# Antibody substitutions at a mixed acidic and hydrophobic site

The site on the DUF6888 domain-containing protein from Cyanophyceae posed a problem of mixed chemistry. Acidic side chains lay among hydrophobic, amide and basic groups on helices, strands and loops. An antibody Fv had to cover nonpolar surface while compensating polar groups for the water they lost.

Target sequence: MRIANCELRIVLTREATEAQLKSLYRVGYQLTYTMLQPIHLICLDNRTLNIYILAGHNEELEFQILPNGEVF

Starting Fv: VH: EVQLVESGGGLVQPGGSLRLSCAASGFHLFPARMNWVRQAPGKGLEWVGEIRTTIKGTTTHYAESVKGRFTISRDDSKNSLYLQMNSLKTEDTAVYYCARLQKLMSGLPLGPNNKDPWGQGTTVTVSS VL: DIVMTQTPLSLSVTPGQPASISCKSSQSLVDSEGFTRLNWVLQKPGQSPQRLIYEASNRLSGVPDRFSGSGSGTDFTLKISRVEAEDVGVYYCMQDLSGRTFGQGTKLEIK

This is the structural model for those sequences.
Amino acid sequence: MRIANCELRIVLTREATEAQLKSLYRVGYQLTYTMLQPIHLICLDNRTLNIYILAGHNEELEFQILPNGEVF
Amino acid sequence: EVQLVESGGGLVQPGGSLRLSCAASGFHLFPARMNWVRQAPGKGLEWVGEIRTTIKGTTTHYAESVKGRFTISRDDSKNSLYLQMNSLKTEDTAVYYCARLQKLMSGLPLGPNNKDPWGQGTTVTVSS
Amino acid sequence: DIVMTQTPLSLSVTPGQPASISCKSSQSLVDSEGFTRLNWVLQKPGQSPQRLIYEASNRLSGVPDRFSGSGSGTDFTLKISRVEAEDVGVYYCMQDLSGRTFGQGTKLEIK
């Protein structure tokens, strides 16, 4: 089995859209400050340009942020 | 457009095997939580199982009614989900759906198009 | 497996009148982080299922505000304040604490 096209990179090495960065901040703030949940991974999927987020104490929370900033 | 299309259903005898496929388009299966759900004729929905693949690995989880007989797998290069069904019983007769079902949590700024895509289903009939 | 029990199994409602569906789980649906793992799903005639409510009381986008969910622990309720013709279908509660389990379904009809 092969892990698909998500490369582990800091967001700053790829061009996330401004809308994606604003949503990343909102999601990060809600997860860490409001919900007290850890973030395990943030990466950019090169195929879709979505931001992927893996979070939660049991790694049960998954989100993607589309280039238009929609959280999915 | 997000789309899921099941295929591979058919007629099979008890004790037989069948492999269902689900082709996804408009999103990548990694890292989604992909599920199989079935609905017997005139009956309600019954969850079959889930496959989840993250950078940290792959896990599967099955309903007790199918554990040991059914196997969920995925091929991310083909963006496809599979259900291998072995030792089929008449009670496995159903329409089988694939679906992307997230665990949703309050307090997150979810977008307006945050819906669970389901396929249209494929029919499996197990009879003598 | 967590057992989900719905009542009633069938409901016939005059348009404009309220409807209420109960769901009871065999164990608490509150996870180790304090989140309630109860969802409501609607299957309209001839259509694929769609989620209406997550975490017991939160409407998904596009779900009319006449739908409301409530409850905690093991006892949950879905209410429709004024039933419309488009609301016909089968309603399921679904837990996602451990795997997933659907209730038996409640068929909503217009009389």

All structures and effects on binding were computed, not measured. Each trial was compared with the baseline, the best design up to that point. Antibody residues are marked VH or VL, and numbering is sequential along each chain.

## 1. VL F35Y

The CDR-L1 substitution VL F35Y was predicted to improve binding and entered the baseline. The starting Fv could not be placed reliably on the target, whereas the variant could. VL Y35 only grazed target Q37. Its hydroxyl may have suited that polar neighbor, but so slight a contact did not fully explain the gain.

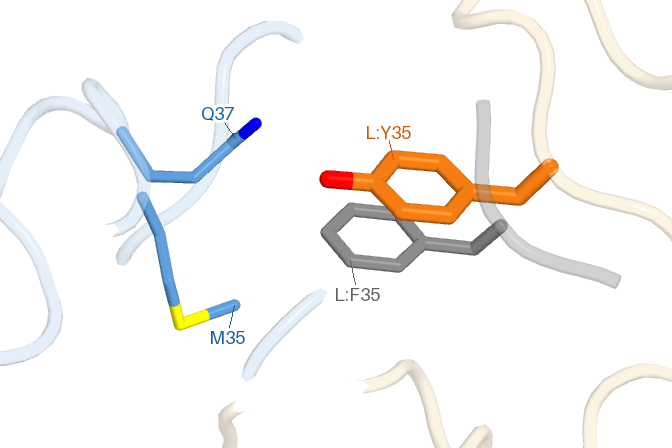
VL F35Y near target M35 and Q37, with the old side chain gray, the new one orange and target residues blue. Here and below, any dashes link polar atoms that lie close in one sampled model; the text follows the consensus of the predictions, so the two can differ.

## 2. VH P31H

VH P31H, in CDR-H1, was computed to be about neutral and was not kept. Proline had rested against target Y52, E62 and Q64. Histidine contacted target D45, Y52 and Q64 and hydrogen-bonded to D45 and, through its backbone, Q64. Losses elsewhere, including the VH H28 backbone bond to target Q64, may have offset these gains.

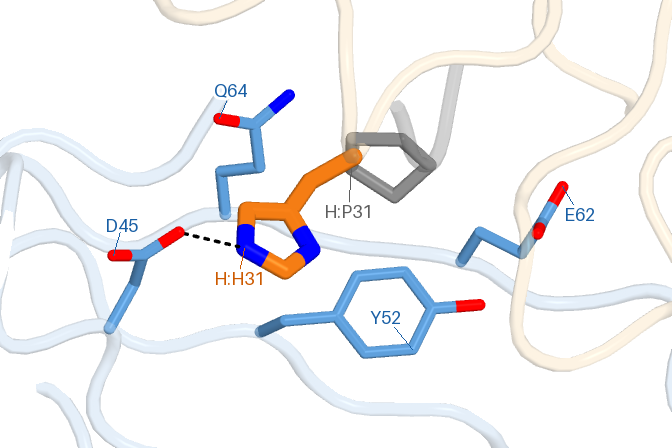
VH P31H with target D45, Y52, E62 and Q64.

## 3. VL E33H

The calculation strongly disfavored VL E33H in CDR-L1, and the baseline stood. Glutamate had lain against target H57; with histidine, no dependable complex emerged. A carboxylate probably suited this polar edge better, although no new contacts were available to test that inference.

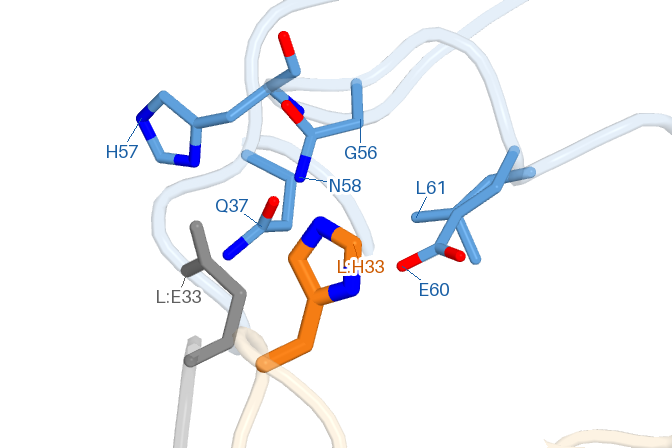
VL E33H near target Q37, H57, N58 and E60.

## 4. VL S32D

VL S32D left predicted binding essentially unchanged and was set aside. The CDR-L1 serine had only brushed target N58, while aspartate hydrogen-bonded to it. Such a bond may merely have repaid the cost of displacing water.

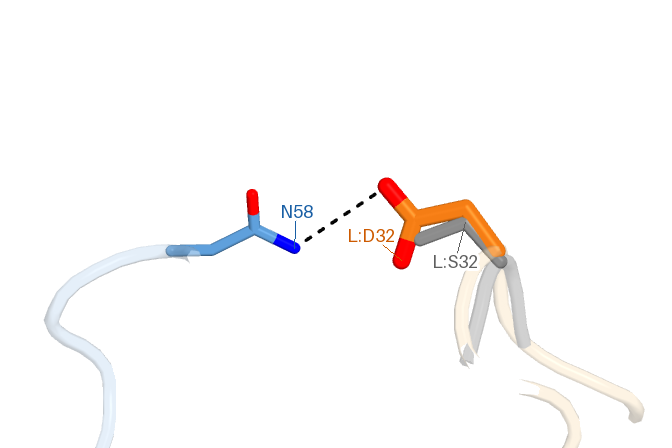
VL S32D beside target N58.

## 5. VH G107Y

VH G107Y, in CDR-H3, was predicted to impair binding severely and was rejected. The glycine backbone had hydrogen-bonded to Q30 on a target helix, and the variant had no reliable binding geometry. The loop probably lacked room for a ring or needed glycine's conformational freedom.

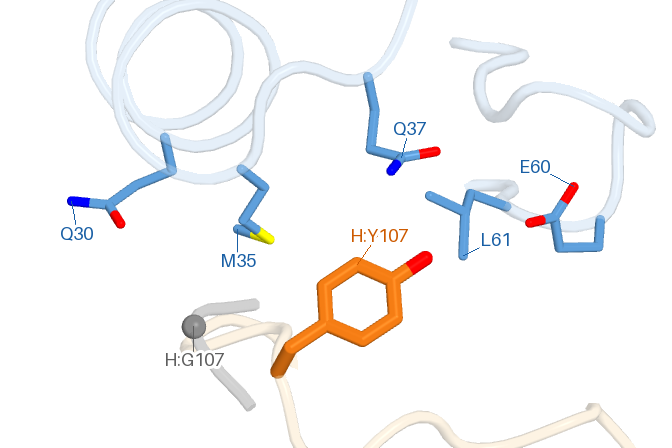
VH G107Y with target Q30, M35, Q37, E60 and L61.

## 6. VH F27L, A32V and I55E

Together, VH F27L, A32V and I55E had a roughly neutral predicted effect and were not retained. In CDR-H1, marginal contacts gave way to packing of VH L27 against target Q64 and VH V32 against target E62. In CDR-H2, VH E55 exchanged isoleucine's contact with target L41 for proximity to the like-charged target E59. Packing and repulsion may have canceled.

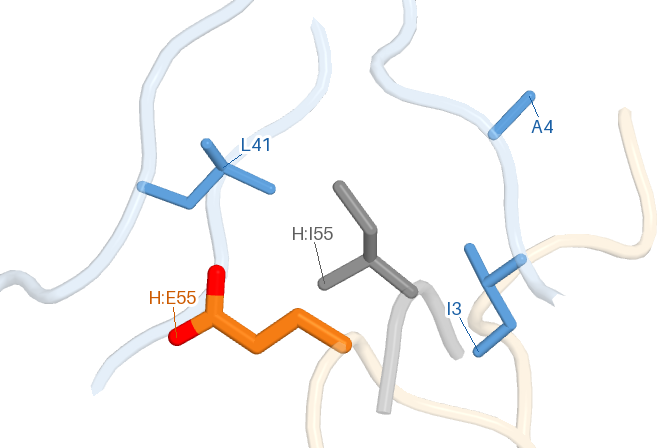
VH I55E with target I3, A4 and L41.

## 7. VH P31F, M105K and P109Q

Combining VH P31F, M105K and P109Q was predicted to boost binding greatly, and all three joined the baseline. VH F31 lay against L41 and Y52 on the target strands, where proline had met Y52, E62 and Q64.

In CDR-H3, VH K105 kept methionine's contact with target L61 and lost that with M35, while adding a hydrogen bond to Q37 and a salt bridge to E60. Lysine's nonpolar stem and charged tip plausibly matched this mixed patch. VH P109 had rested on target V27 and Q30; glutamine instead contacted R26 and made backbone hydrogen bonds to R26 and Q30. Removing proline frees a backbone NH, which may have helped, but no substitution could be credited alone.

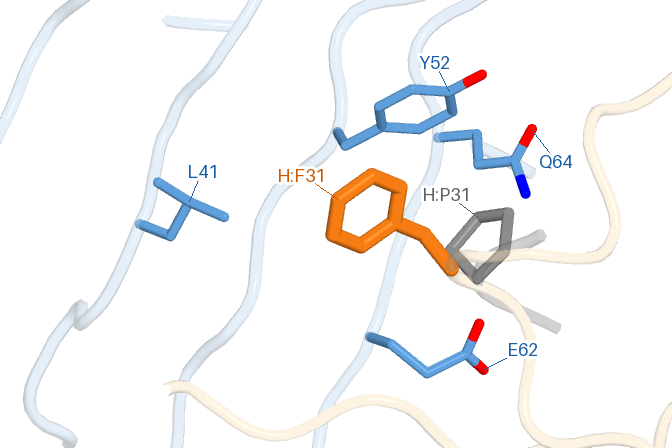
VH P31F with target L41, Y52, E62 and Q64.

## 8. VH H28S

VH H28S in CDR-H1 was computed to be favorable and was carried forward. Serine preserved the hydrogen bond to target D45 and the backbone bond to Q64, but gave up histidine's contacts with R47, T48 and Y52. VH F31 gained contact with target D45, suggesting that the smaller side chain let the loop settle better.

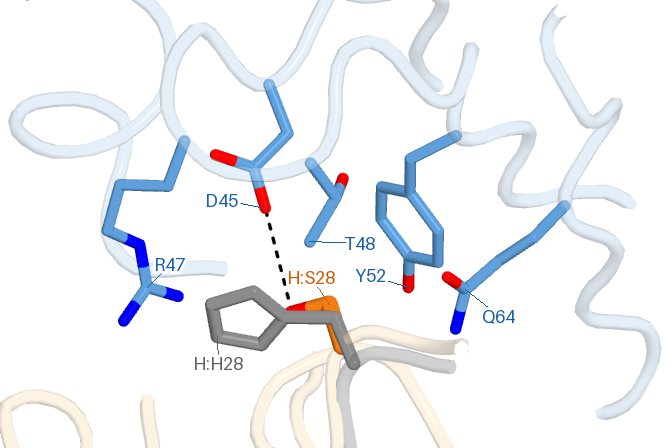
VH H28S with target D45, R47, T48, Y52 and Q64.

## 9. VH Q102R, K105L and N113T

The predicted effect of VH Q102R, K105L and N113T, all in CDR-H3, was negative, so the baseline remained. VH R102 traded a hydrogen bond to the target E62 backbone for contact with F72. VH L105 lay against target M35 and L61 without lysine's bonds to Q37 and E60. VH T113 kept the backbone bond to target E70 and added a side-chain bond. The lost polar interactions probably outweighed the gains.

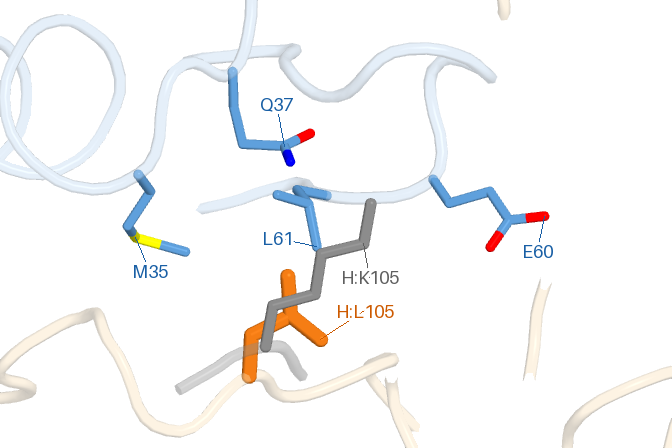
VH K105L with target M35, Q37, E60 and L61.

## 10. VH F30K

VH F30K was predicted to diminish binding sharply and was discarded. Phenylalanine had scarcely reached target R2, and lysine made no persistent contact, so direct interactions did not explain the drop. VH R33 and I55 lost hydrogen bonds to target E60 and E59, respectively, hinting that the ring supported CDR-H1 and its neighboring loop.

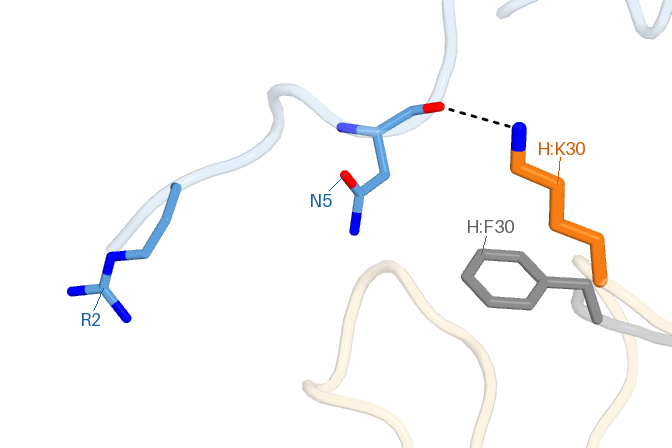
VH F30K near target R2 and N5.

## 11. VH T53Y

VH T53Y in CDR-H2 was disfavored by the calculation and was not adopted. Threonine had lightly touched target Y52 and L54, whereas tyrosine packed against L41 and L54. However, VH F31 lost contact with target D45, and VH K105 lost its bond to target Q37. The added bulk may have shifted the other loops.

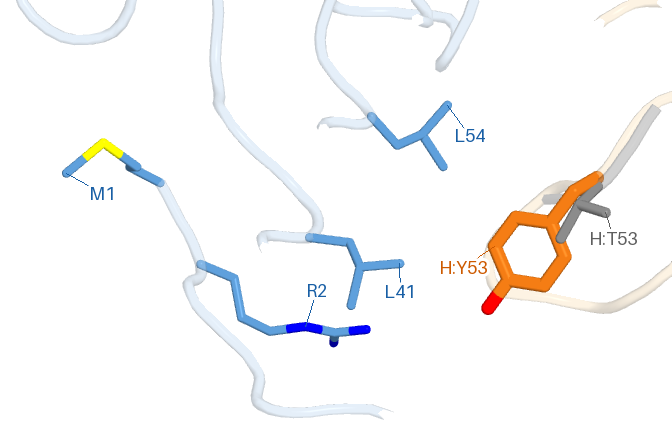
VH T53Y with target M1, R2, L41 and L54.

## 12. VH A32K

VH A32K was computed to be highly unfavorable, leaving the baseline intact. Alanine had skimmed target E62 and Q64. Lysine lay along Q64 and bonded to the target backbone at E62 and F72, but hydrogen bonds from VH S28 to target D45 and VH R33 to target E60 disappeared. Accommodating a long, charged side chain probably displaced CDR-H1.

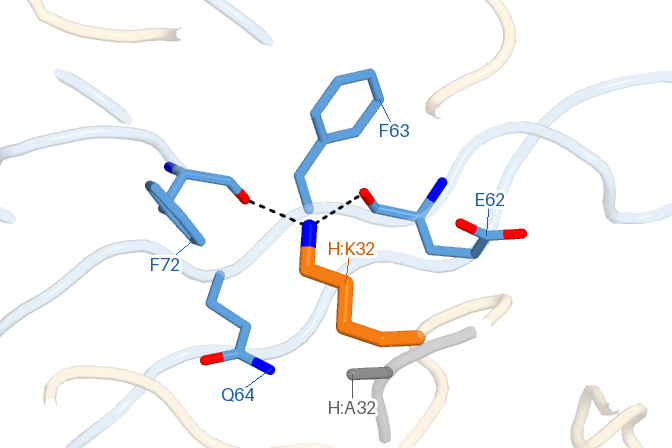
VH A32K with target E62, F63, Q64 and F72.

## 13. VH R52K, T54W and L108F

VH R52K, T54W and L108F had a strongly negative predicted effect and were dropped. In CDR-H2, VH K52 lost arginine's hydrogen bond to the target E59 backbone, and VH W54 swapped faint contacts with target L54 and E59 for faint ones with I3 and L41. In CDR-H3, VH F108 met target V27, Q30, M35 and F63, as leucine had. The lost bond or crowding could have been responsible, but the trial did not separate them.

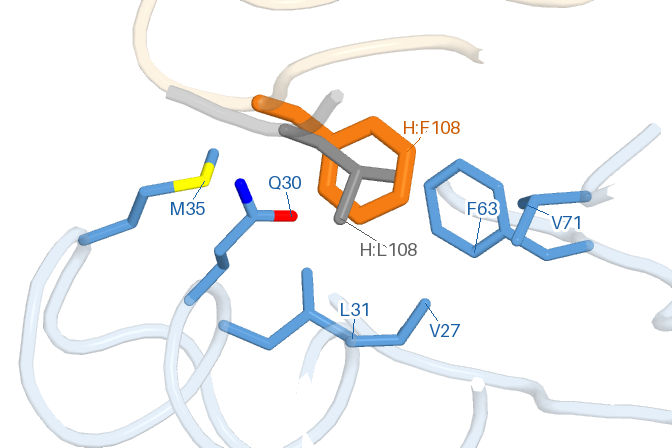
VH L108F with target V27, Q30, M35 and F63.

## 14. VH T54I, VH G111R and VL Y35E

The set of VH T54I, VH G111R and VL Y35E was predicted to impair binding greatly and was not kept. VH G111 had formed a backbone-to-backbone hydrogen bond with target V71; arginine lost it and approached the positively charged target R26. VH I54 lost light contacts with target L54 and E59, as did VL E35 with target M35 and Q37. Broken backbone pairing and repulsion were plausible causes, though neither was isolated.

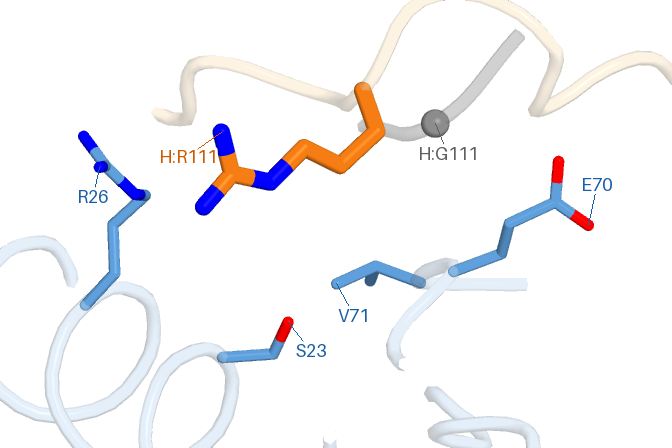
VH G111R with target S23, R26, E70 and V71.

## 15. VH I55T, Q102M and P112K

The calculation disfavored VH I55T, Q102M and P112K, and the baseline held. VH T55 kept isoleucine's contacts with target E59 and added a hydrogen bond, while VH K112, like proline, hardly touched target E70. VH M102 contacted target F63 and F72 but lost glutamine's bond to the E62 backbone. That loss echoed trial 9, although other substitutions accompanied it both times.

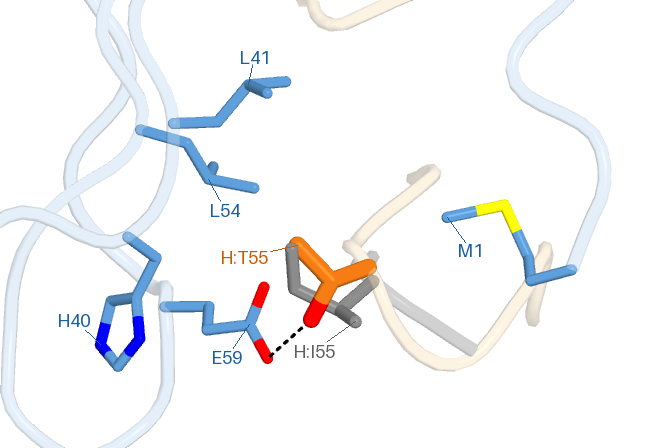
VH I55T with target H40, L41, L54 and E59.

## What the predictions favored

The best design came from trial 8 and carried VL F35Y with VH H28S, P31F, M105K and P109Q. Its interface was modeled with confidence, and its predicted binding far exceeded that of the starting Fv.

Final Fv: VH: EVQLVESGGGLVQPGGSLRLSCAASGFSLFFARMNWVRQAPGKGLEWVGEIRTTIKGTTTHYAESVKGRFTISRDDSKNSLYLQMNSLKTEDTAVYYCARLQKLKSGLQLGPNNKDPWGQGTTVTVSS VL: DIVMTQTPLSLSVTPGQPASISCKSSQSLVDSEGYTRLNWVLQKPGQSPQRLIYEASNRLSGVPDRFSGSGSGTDFTLKISRVEAEDVGVYYCMQDLSGRTFGQGTKLEIK

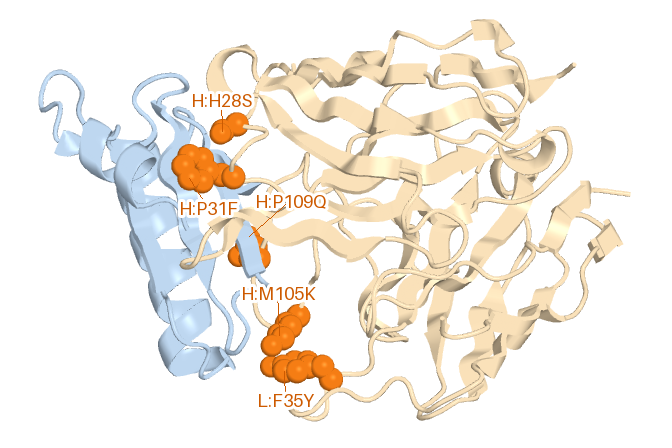
The final complex, with the target pale blue, the Fv pale orange and side chains that differ from the start as orange spheres.

The predictions favored a VH-dominated interface with basic side chains facing the acidic stretch: VH K105 paired with target E60, and VH R100 with target E62. VH R52, R33 and Q102 supplied hydrogen bonds to the target backbone at E59, E60 and E62. Acidic residues served elsewhere, with VH D76 at target R47 and VL E33 at target Q37 and H57.

Nonpolar surface was met by the aromatic VH F31 at target Y52, the aliphatic VH L108 and L110 around target F63, and VH V2, F27 and P117 around target F72. Small residues were preferred at VH S28, A32, T53 and G107, and possibly G111, while phenylalanine was preferred to lysine at VH F30. The predictions argued against adding bulk at those small positions and, more tentatively, against placing positive charge beside target R26 or trading backbone hydrogen bonds for extra packing.